Replacing side chains in a minibinder against a Sunxiuqinia sensor protein

A tryptophan projected from one of the target's helices and lay against the second helix of the starting binder, its broad ring offering a platform for nonpolar side chains. The target was a sensor of an ECF-type sigma factor from Sunxiuqinia, possibly a single domain of that protein, and the binder was a helical miniprotein of 73 residues. All structures and binding outcomes here were computed, and none was checked by experiment.

Target sequence: MKRLILFFLTIATASGFLMAQPNKKHSEDWIQKIKAEKVAFLTQKLELTPGEAQKFWPVYNEFEEKRFEIHMKRREMEWETMDKLEGLNQEQLKKITVDFIGLFQKEADLMKDYNEKFFEVLPAKKVVMLYDMENDFRSHMLREYKDKQKDDKR

Starting binder sequence: MEVSDERAEEVRELARMVIYLLIYLYPDLTFSQFRKIAKKLEKISDNDIDEIEDFKEAVISNDFDELLEFVEE

Predicted complex (target, then binder):
């Protein structure tokens, strides 16, 4: 069972979202709901015009997919490292730190590349706001779920 | 048909989705926090699809502190 999480991390990037389940439609609907909430949130907060939204969202979705893959690899590496930590020698530990830094470098390179692409489809002020609002989205989603639960109880 | 084998595979598939949601919604978890949550999920995944659904709802519905409290149970 210790390897179950590693197996999930390896698979989740390509197909975990679409995997067969007893309520397959519910699982797929859930991830799509969260993505749709992000679309609504950022469209509102950035005050995207229809033209901006049409050009922006394909670029942003591609960026998010690639960034998610990097985050998946980071979690996999963290898990493997700590699971094996006591059995690793100094050269192995040193290589692992280089690999960790490499993953942060990959994310920074991805962000630099997509920053140029965002300026092609959005005004500069909205690109700055995008980076500010991304961290707020998760907090927004959590607050929205809590508020909906209170209203449903009423 | 083997209901227990089919159920176990369904539980594993739901667990995959929960891990996806953890990474997507909580990219800022420390490794220690992520490992705690993932280990609790790993213990559940062979036993009960309803328990995995409850875990999924906890991931989606709670902030970090509430999720960590749920895991500590």
């Amino acid at each position: 069972m210790k390897r179950l999480i590693l197996f999930f991390l390896t698979i989740a990037t390509a197909s975990g979202f679409l995997m067969a389940q007893p309520n397959k439609k519910h699982s797929e609907d859930w991830i799509q709901k969260i993505k749709a909430e992000k679309v609504a949130f950022l469209t509102q907060k950035l005050e995207l015009t229809p033209g901006e939204a049409q050009k922006f969202w394909p670029v942003y979705n591609e960026f998010e997919e690639k960034r998610f893959e990097i985050h998946m690899k980071r979690r996999e590496m963290e898990w493997e490292t700590m699971d094996k930590l006591e059995g690793l020698n100094q050269e192995q530990l040193k290589k692992i730190t280089v690999d960790f830094i490499g993953l942060f470098q990959k994310e920074a390179d991805l962000m630099k590349d997509y920053n140029e692409k965002f300026f092609e489809v959005l005004p500069a002020k909205k690109v700055v706001m995008l980076y500010d609002m991304e961290n707020d989205f998760r907090s927004h989603m959590l607050r929205e779920y809590k508020d909906k639960q209170k209203d449903d109880k009423r | 048909m083997e209901v227990s084998d089919e159920r176990a595979e369904e539980v594993r598939e739901l667990a995959r989705m929960v891990i996806y949601l953890l990474i997507y919604l909580y990219p800022d978890l420390t490794f220690s926090q992520f490992r705690k949550i993932a280990k609790k999920l790993e213990k559940i995944s062979d036993n009960d699809i309803d328990e995995i659904e409850d875990f999924k709802e906890a991931v989606i519905s709670n902030d970090f502190d509430e999720l960590l409290e749920f895991v500590e149970e």

A script chose replacements in the binder. Each candidate was built from the current lead, initially the starting design, and compared with it.

Candidate 1. When E13M + A15W + P27E was introduced, predicted binding declined sharply. Binder E13 and A15, in helix 1, had made no lasting contact. Loop residue P27 had rested against target R138 and formed backbone hydrogen bonds with target R74 and R75. The candidate could not be placed reliably on the target. Losing proline's rigidity might have unsettled the loop, or the bulky tryptophan might have fitted poorly, but the effects could not be separated. The starting design remained the lead.

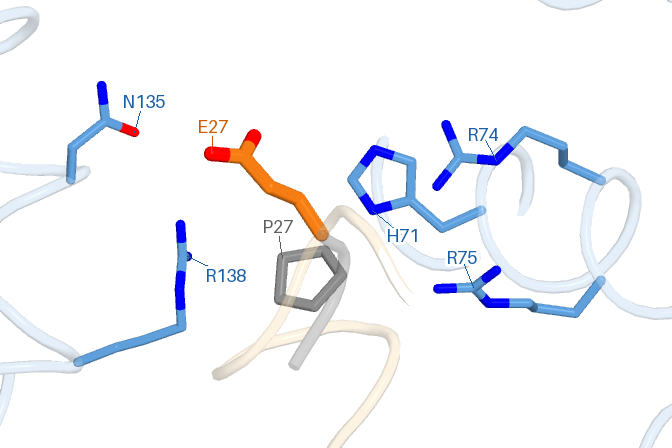
P27E, laid onto the earlier design's pose near target R74, R75 and R138, with the old side chain gray, the new one orange and target residues blue. Only one of the repeated predictions is pictured each time, with dashes for its possible hydrogen bonds; the description keeps to bonds found in a majority of the models.

Candidate 2. M17E was expected to lower affinity for the target. Binder M17, in helix 1, had lain against target S27 and I31, whereas the glutamate version yielded no trustworthy docking arrangement. A charged group was probably a poor substitute for methionine beside the isoleucine in this pose. The replacement was dropped.

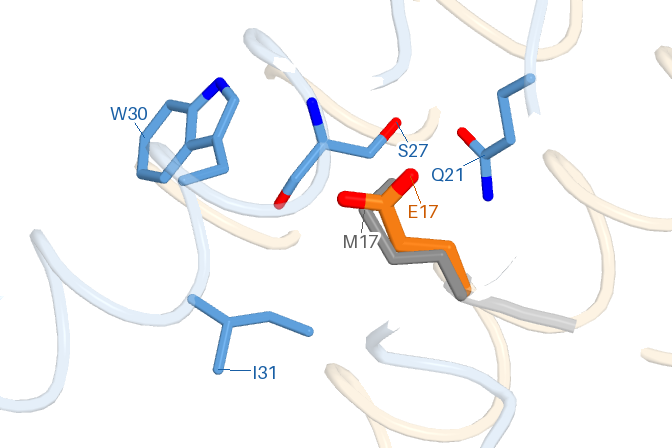
M17E, laid onto the earlier design's pose near target S27, W30 and I31.

Candidate 3. With E53Y in place, the binder plausibly bound much better, according to the prediction. Binder E53, in helix 3, had no consistent partner, but tyrosine reached target W30. The pose shifted: binder L14 and V18 also met W30, and binder Y20 left target I31 and gained target F17. At target R138, the backbone hydrogen bond from binder L25 and the salt bridge from binder D28 were lost. The aromatic ring seemingly helped gather a nonpolar cluster around W30 that outweighed those polar links. This candidate became the current lead.

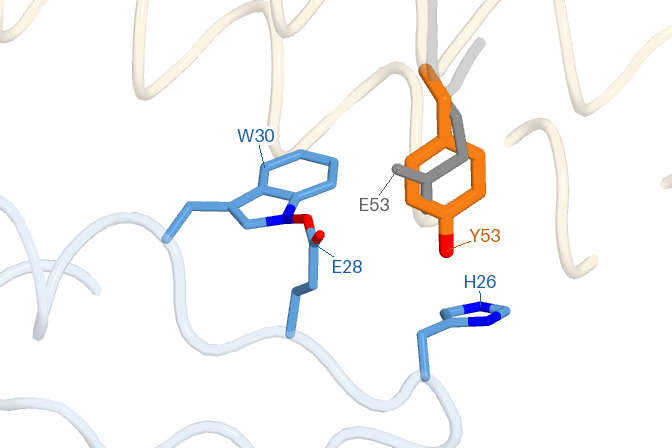
E53Y near target H26, E28 and W30.

Candidate 4. The binder with M17E was predicted to underperform the current lead by a wide margin. Binder M17 now lay against target W30, while glutamate instead touched and hydrogen-bonded to target S27. Binder L14 and V18 lost W30 too, and binder L25 lost target R138. New contacts from binder Y20 to target A14 and binder I60 to W30 apparently could not make up for the disrupted cluster. The lead kept its methionine.

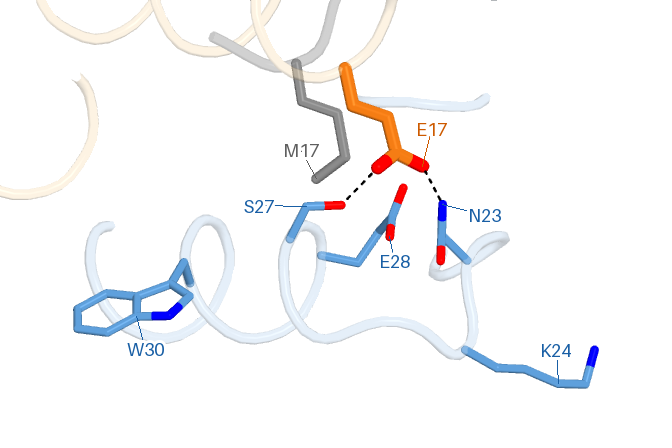
M17E near target S27, E28 and W30.

Candidate 5. With the current lead as the baseline, Y20K + K39E + N62S raised predicted affinity. Binder Y20, in helix 1, had rested against target T13, F17 and M72; lysine only grazed target A14, I31, F68 and M72. Binder position 39, in helix 2, brushed target W79 both before and after, with glutamate also skimming target M1 and L4. Binder loop position 62 kept its backbone hydrogen bond to target R138, and binder Y24 gained target K35. These modest changes did not clearly explain the gain, and no single replacement could be credited. All three joined E53Y in the new lead.

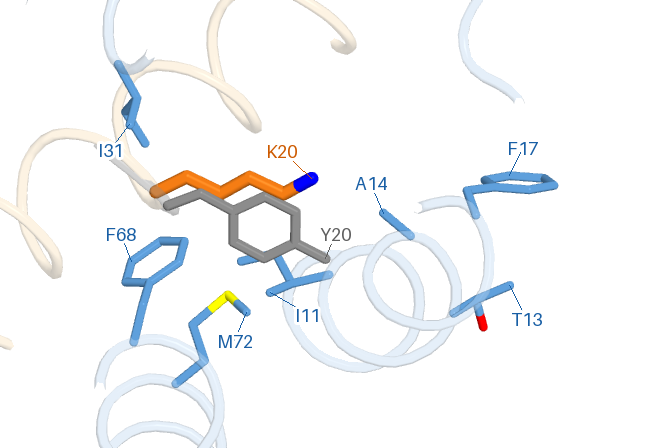
Y20K near target A14, F17, I31, F68 and M72.

Candidate 6. When M17E + D28N + A38S was introduced, predicted binding held steady. Binder M17 had contacted target E28 and W30; glutamate met S27 and this time retained W30. Binder loop position 28 still only brushed target R75, and serine at binder position 38 touched target W79 as alanine had. The cost of M17E therefore seemed to depend on its surroundings, perhaps on whether the W30 cluster survived. The lead was unchanged.

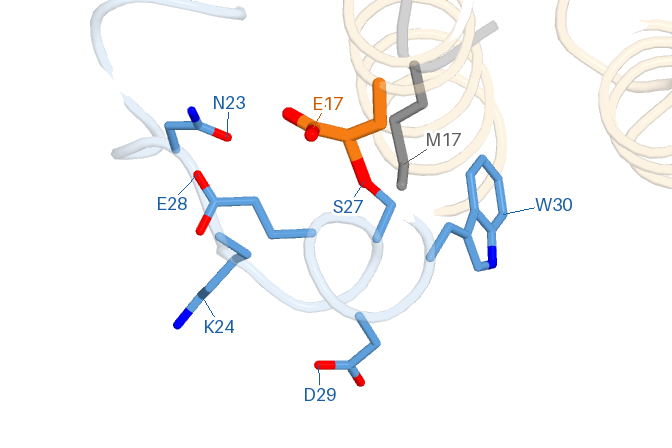
M17E near target S27, E28 and W30.

Candidate 7. L14M + V18T + E57L was expected to weaken binding. In binder helix 1, L14 had touched target E28 and W30, and V18 had touched W30; neither successor held a stable contact. Binder position 57, in helix 3, stayed away from the target. Binder M17 traded W30 for target I31, and binder Y24 lost target I31 and K35, although binder I60 gained W30. Thinner coverage of the tryptophan was a likely cause, but blame could not be assigned to one replacement. None was kept.

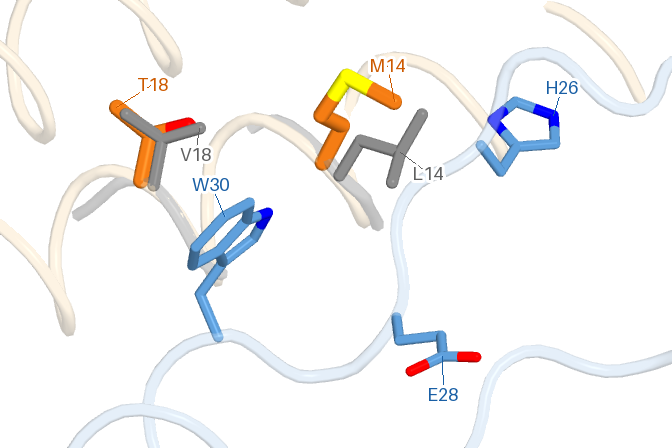
L14M and V18T near target H26, E28 and W30.

Candidate 8. With I49L in place, the modelled binder plausibly bound about as well as before. Neither isoleucine nor leucine at this helix 3 position engaged the target. Exchanging similar nonpolar side chains outside the interface gave binding little reason to change, and the lead retained I49.

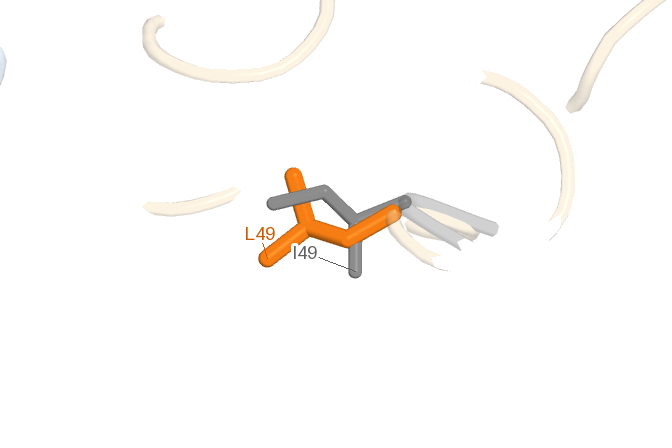
I49L, with no target residue close enough to be drawn.

Candidate 9. The binder with R16K was predicted to match the current lead. Binder R16, in helix 1, had leaned on target T10, while lysine lay against target F7 and I11. Both side chains carry a positive charge on a flexible hydrocarbon stem, so one loose contact probably substituted for another. The replacement was not adopted.

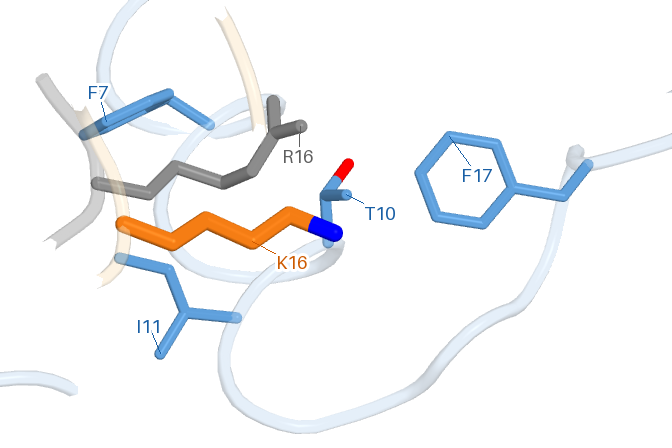
R16K near target F7, T10 and I11.

Candidate 10. Measured against the current lead in the calculation, R16E kept predicted affinity at baseline. Glutamate gave up the contact with target T10 and found no regular partner. Elsewhere, binder E42 gained target M1 and binder L21 lost target W30. Since even charge reversal was tolerated, binder position 16 appeared to contribute little. The lead stayed as it was.

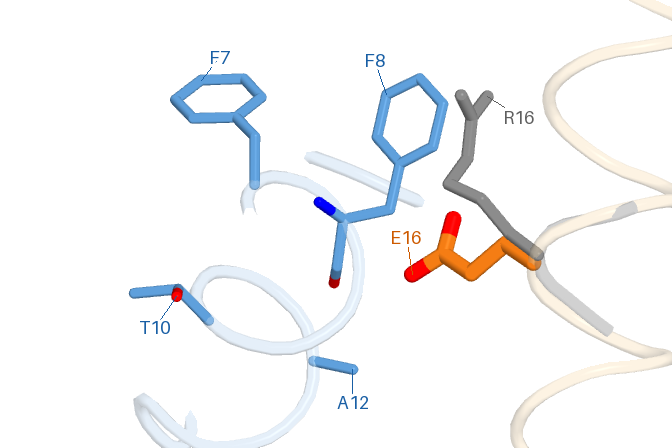
R16E near target F7, F8 and T10.

Candidate 11. When M17E + L21I + A38S was introduced, computed binding remained about level. Binder E17 lacked methionine's contact with target W30 and sat near the like charge of target E28. Isoleucine at binder position 21, in helix 1, kept W30 and added target I34, while binder S38 kept target W79. The pose shifted, bringing binder K20 against target F68 and binder Y26 against target R138, as binder I60 exchanged target Y145 for I34. Those gains may have offset the repulsion. The candidate was set aside.

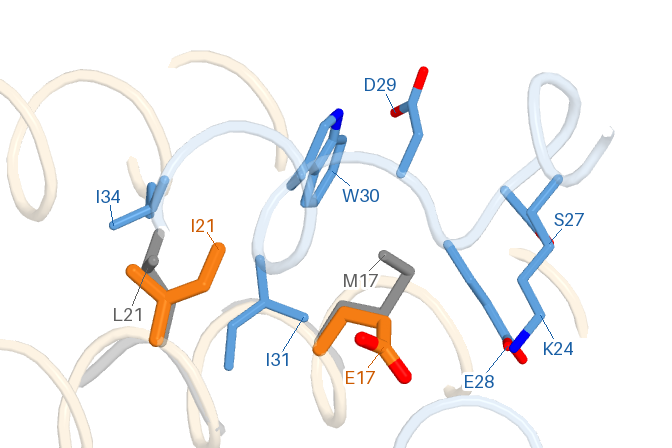
M17E and L21I near target E28, W30, I31 and I34.

Candidate 12. L14H was expected to leave affinity intact. Binder L14 had contacted target E28 and W30, and histidine contacted S27 and W30, while binder K20 gained target F68. A flat, partly polar ring could apparently cover this part of the tryptophan as well as leucine did. The lead kept L14.

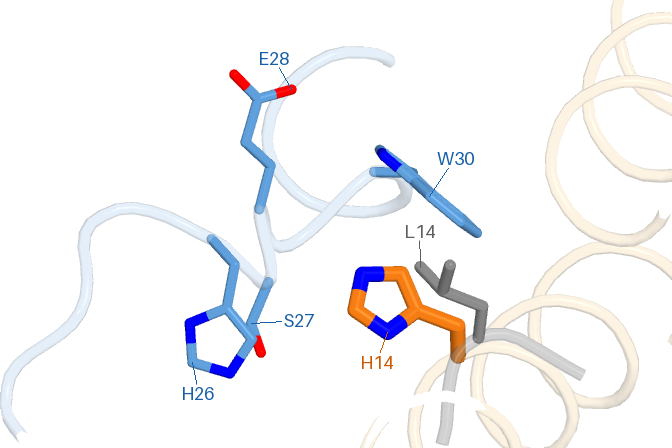
L14H near target S27, E28 and W30.

Candidate 13. With V18E in place, the prediction was that the binder plausibly bound far worse. Binder V18 had nestled against target W30, but glutamate scarcely reached it. The pose moved, separating binder L25 from target M141 and binder I60 from target Y145. This single replacement suggested that a charged side chain beside the ring was costly enough to disturb other parts of the interface. Valine was retained.

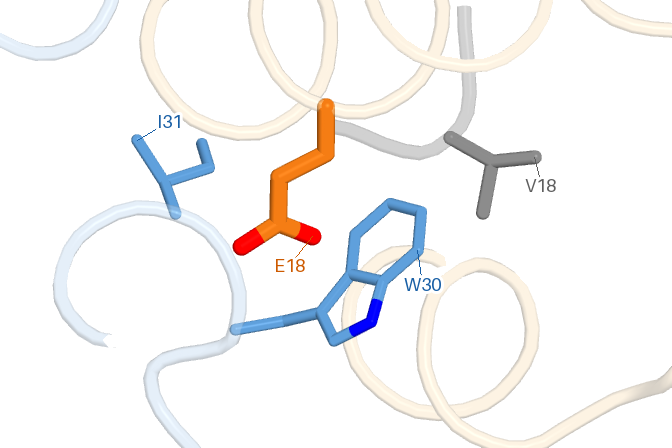
V18E near target W30 and I31.

Candidate 14. The binder with A15I + V18I + R35W was predicted to fall short of the current lead. Binder A15 had touched target F7, a contact that isoleucine lost. Binder I18 still met target W30. In binder helix 2, W35 kept arginine's contact with target W79 and added M82, and binder K20 gained target F68. The contacts did not readily account for the decline, though the larger side chains may have fitted less comfortably. All three were discarded.

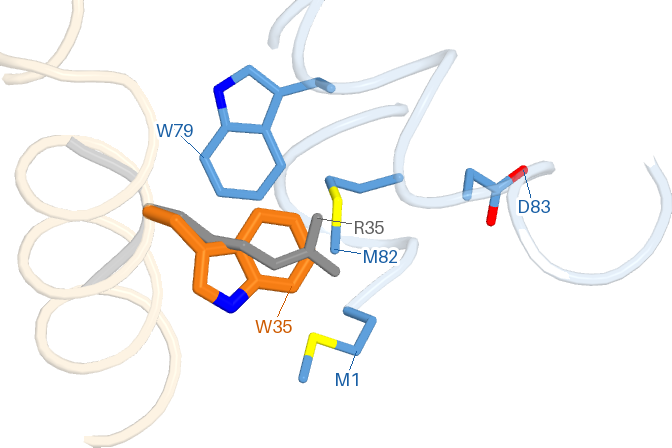
R35W near target W79, M82 and D83.

Candidate 15. Relative to the current lead, E10L left predicted affinity at baseline. Binder E10, in helix 1, had hydrogen-bonded to target H26 while lying near the negative charge of target E28. Leucine simply rested against H26, and binder L25 lost target M141. Relief from repulsion may have balanced the lost interactions. The lead did not change.

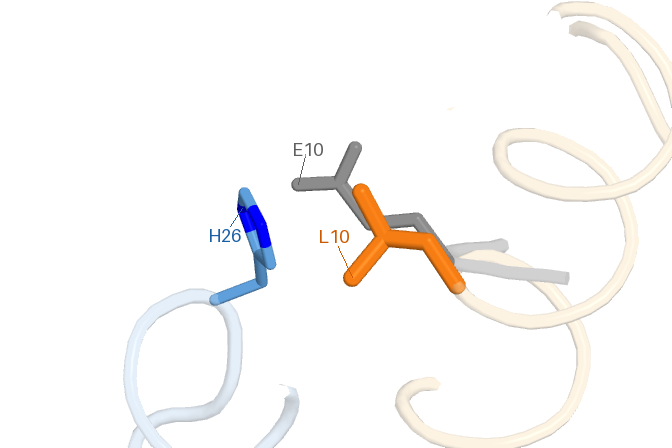
E10L near target H26.

Candidate 16. When M17E + D46E + K56A was introduced, predicted binding stayed much the same. Binder E17 kept target W30 and met target F17 in place of E28. Lengthening binder loop residue D46 to glutamate removed its salt bridge with target R3. In binder helix 3, A56 touched W30 as lysine had, and I60 joined it. The tryptophan thus stayed covered, and the salt bridge seemed dispensable in this combination. The replacements were not carried forward.

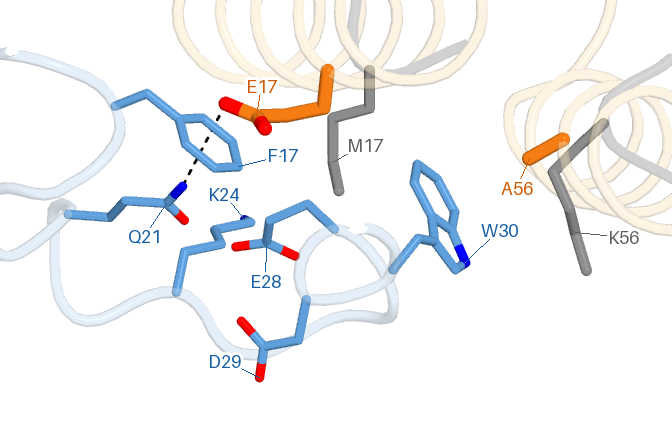
M17E and K56A near target F17, E28 and W30.

Candidate 17. M17R + I60V + S62G was expected to reduce affinity. Binder R17 retained target W30 and hydrogen-bonded to the backbone of target E28. Binder I60, in helix 3, had touched target Y145 and formed a backbone hydrogen bond with target R138; valine did neither. Binder G62 lost serine's backbone bond to R138 and only brushed target L142. Binder Y26 and V59 also lost hydrogen bonds to R138, while binder L25 swapped packing against it for a backbone bond. The unravelling of this network probably explained the decline, although no replacement was tested alone. The lead stood.

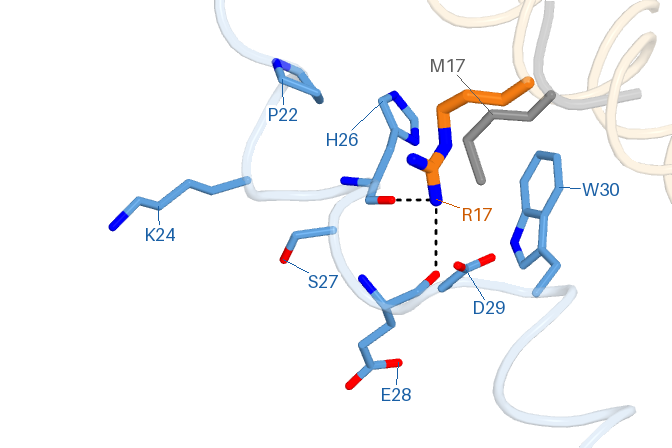
M17R near target S27, E28 and W30.

Candidate 18. With F34W in place, the modelled binder plausibly bound the same as the current lead. Binder F34, in helix 2, had lain against target R75 and W79. Tryptophan touched R75 and E78 and hydrogen-bonded to the R75 backbone, but it left W79, as did binder F31 and R35. Binder K20, L21 and R35 gained target M72, I31 and M82, respectively. The larger ring seemed to redistribute contacts without net benefit, and it was not adopted.

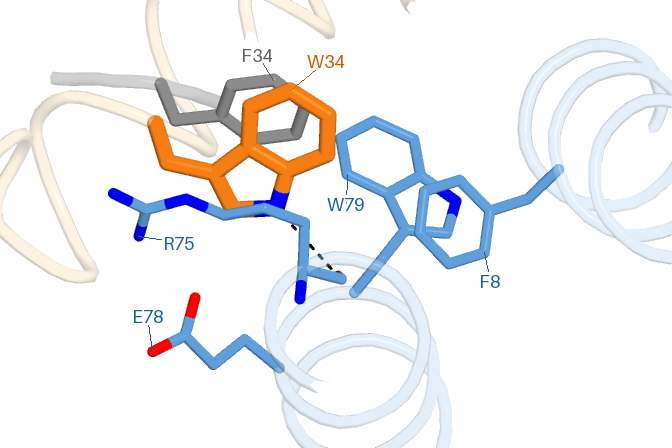
F34W near target R75, E78 and W79.

The best design overall was candidate 5, carrying Y20K + K39E + E53Y + N62S. It was predicted to bind far better than the starting design, with a confidently modelled interface.

Final binder sequence: MEVSDERAEEVRELARMVIKLLIYLYPDLTFSQFRKIAEKLEKISDNDIDEIYDFKEAVISSDFDELLEFVEE

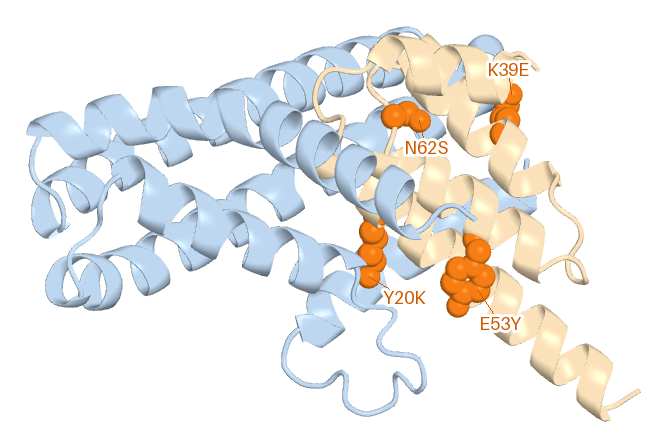
The final complex, with the target pale blue, the binder pale orange and side chains that differ from the start shown as orange spheres.

The predictions favored, above all, a largely nonpolar enclosure for target W30: an aromatic side chain at binder position 53 and a compact hydrophobic one at 18, supported by L14, M17 and L21. Histidine served at 14. Methionine was the safer choice at 17, since glutamate hurt when tried alone and was tolerated only in combinations on the final lead.

They also favored preserving the hydrogen bonds to target R138 from binder Y26 and the backbones of V59, I60 and S62, along with I60's contact with target Y145. Binder I23 and Y24 covered the region around target F68, the P27 loop held target R75, and F31, F34, R35 and A38 covered target W79, although the individual value of most of these went untested. Binder positions 10, 16 and 49 accepted the changes tried without predicted gain. The changes to avoid were a negative charge at binder position 18 and combinations that stripped helix 1 from target W30 or loosened the hold on target R138.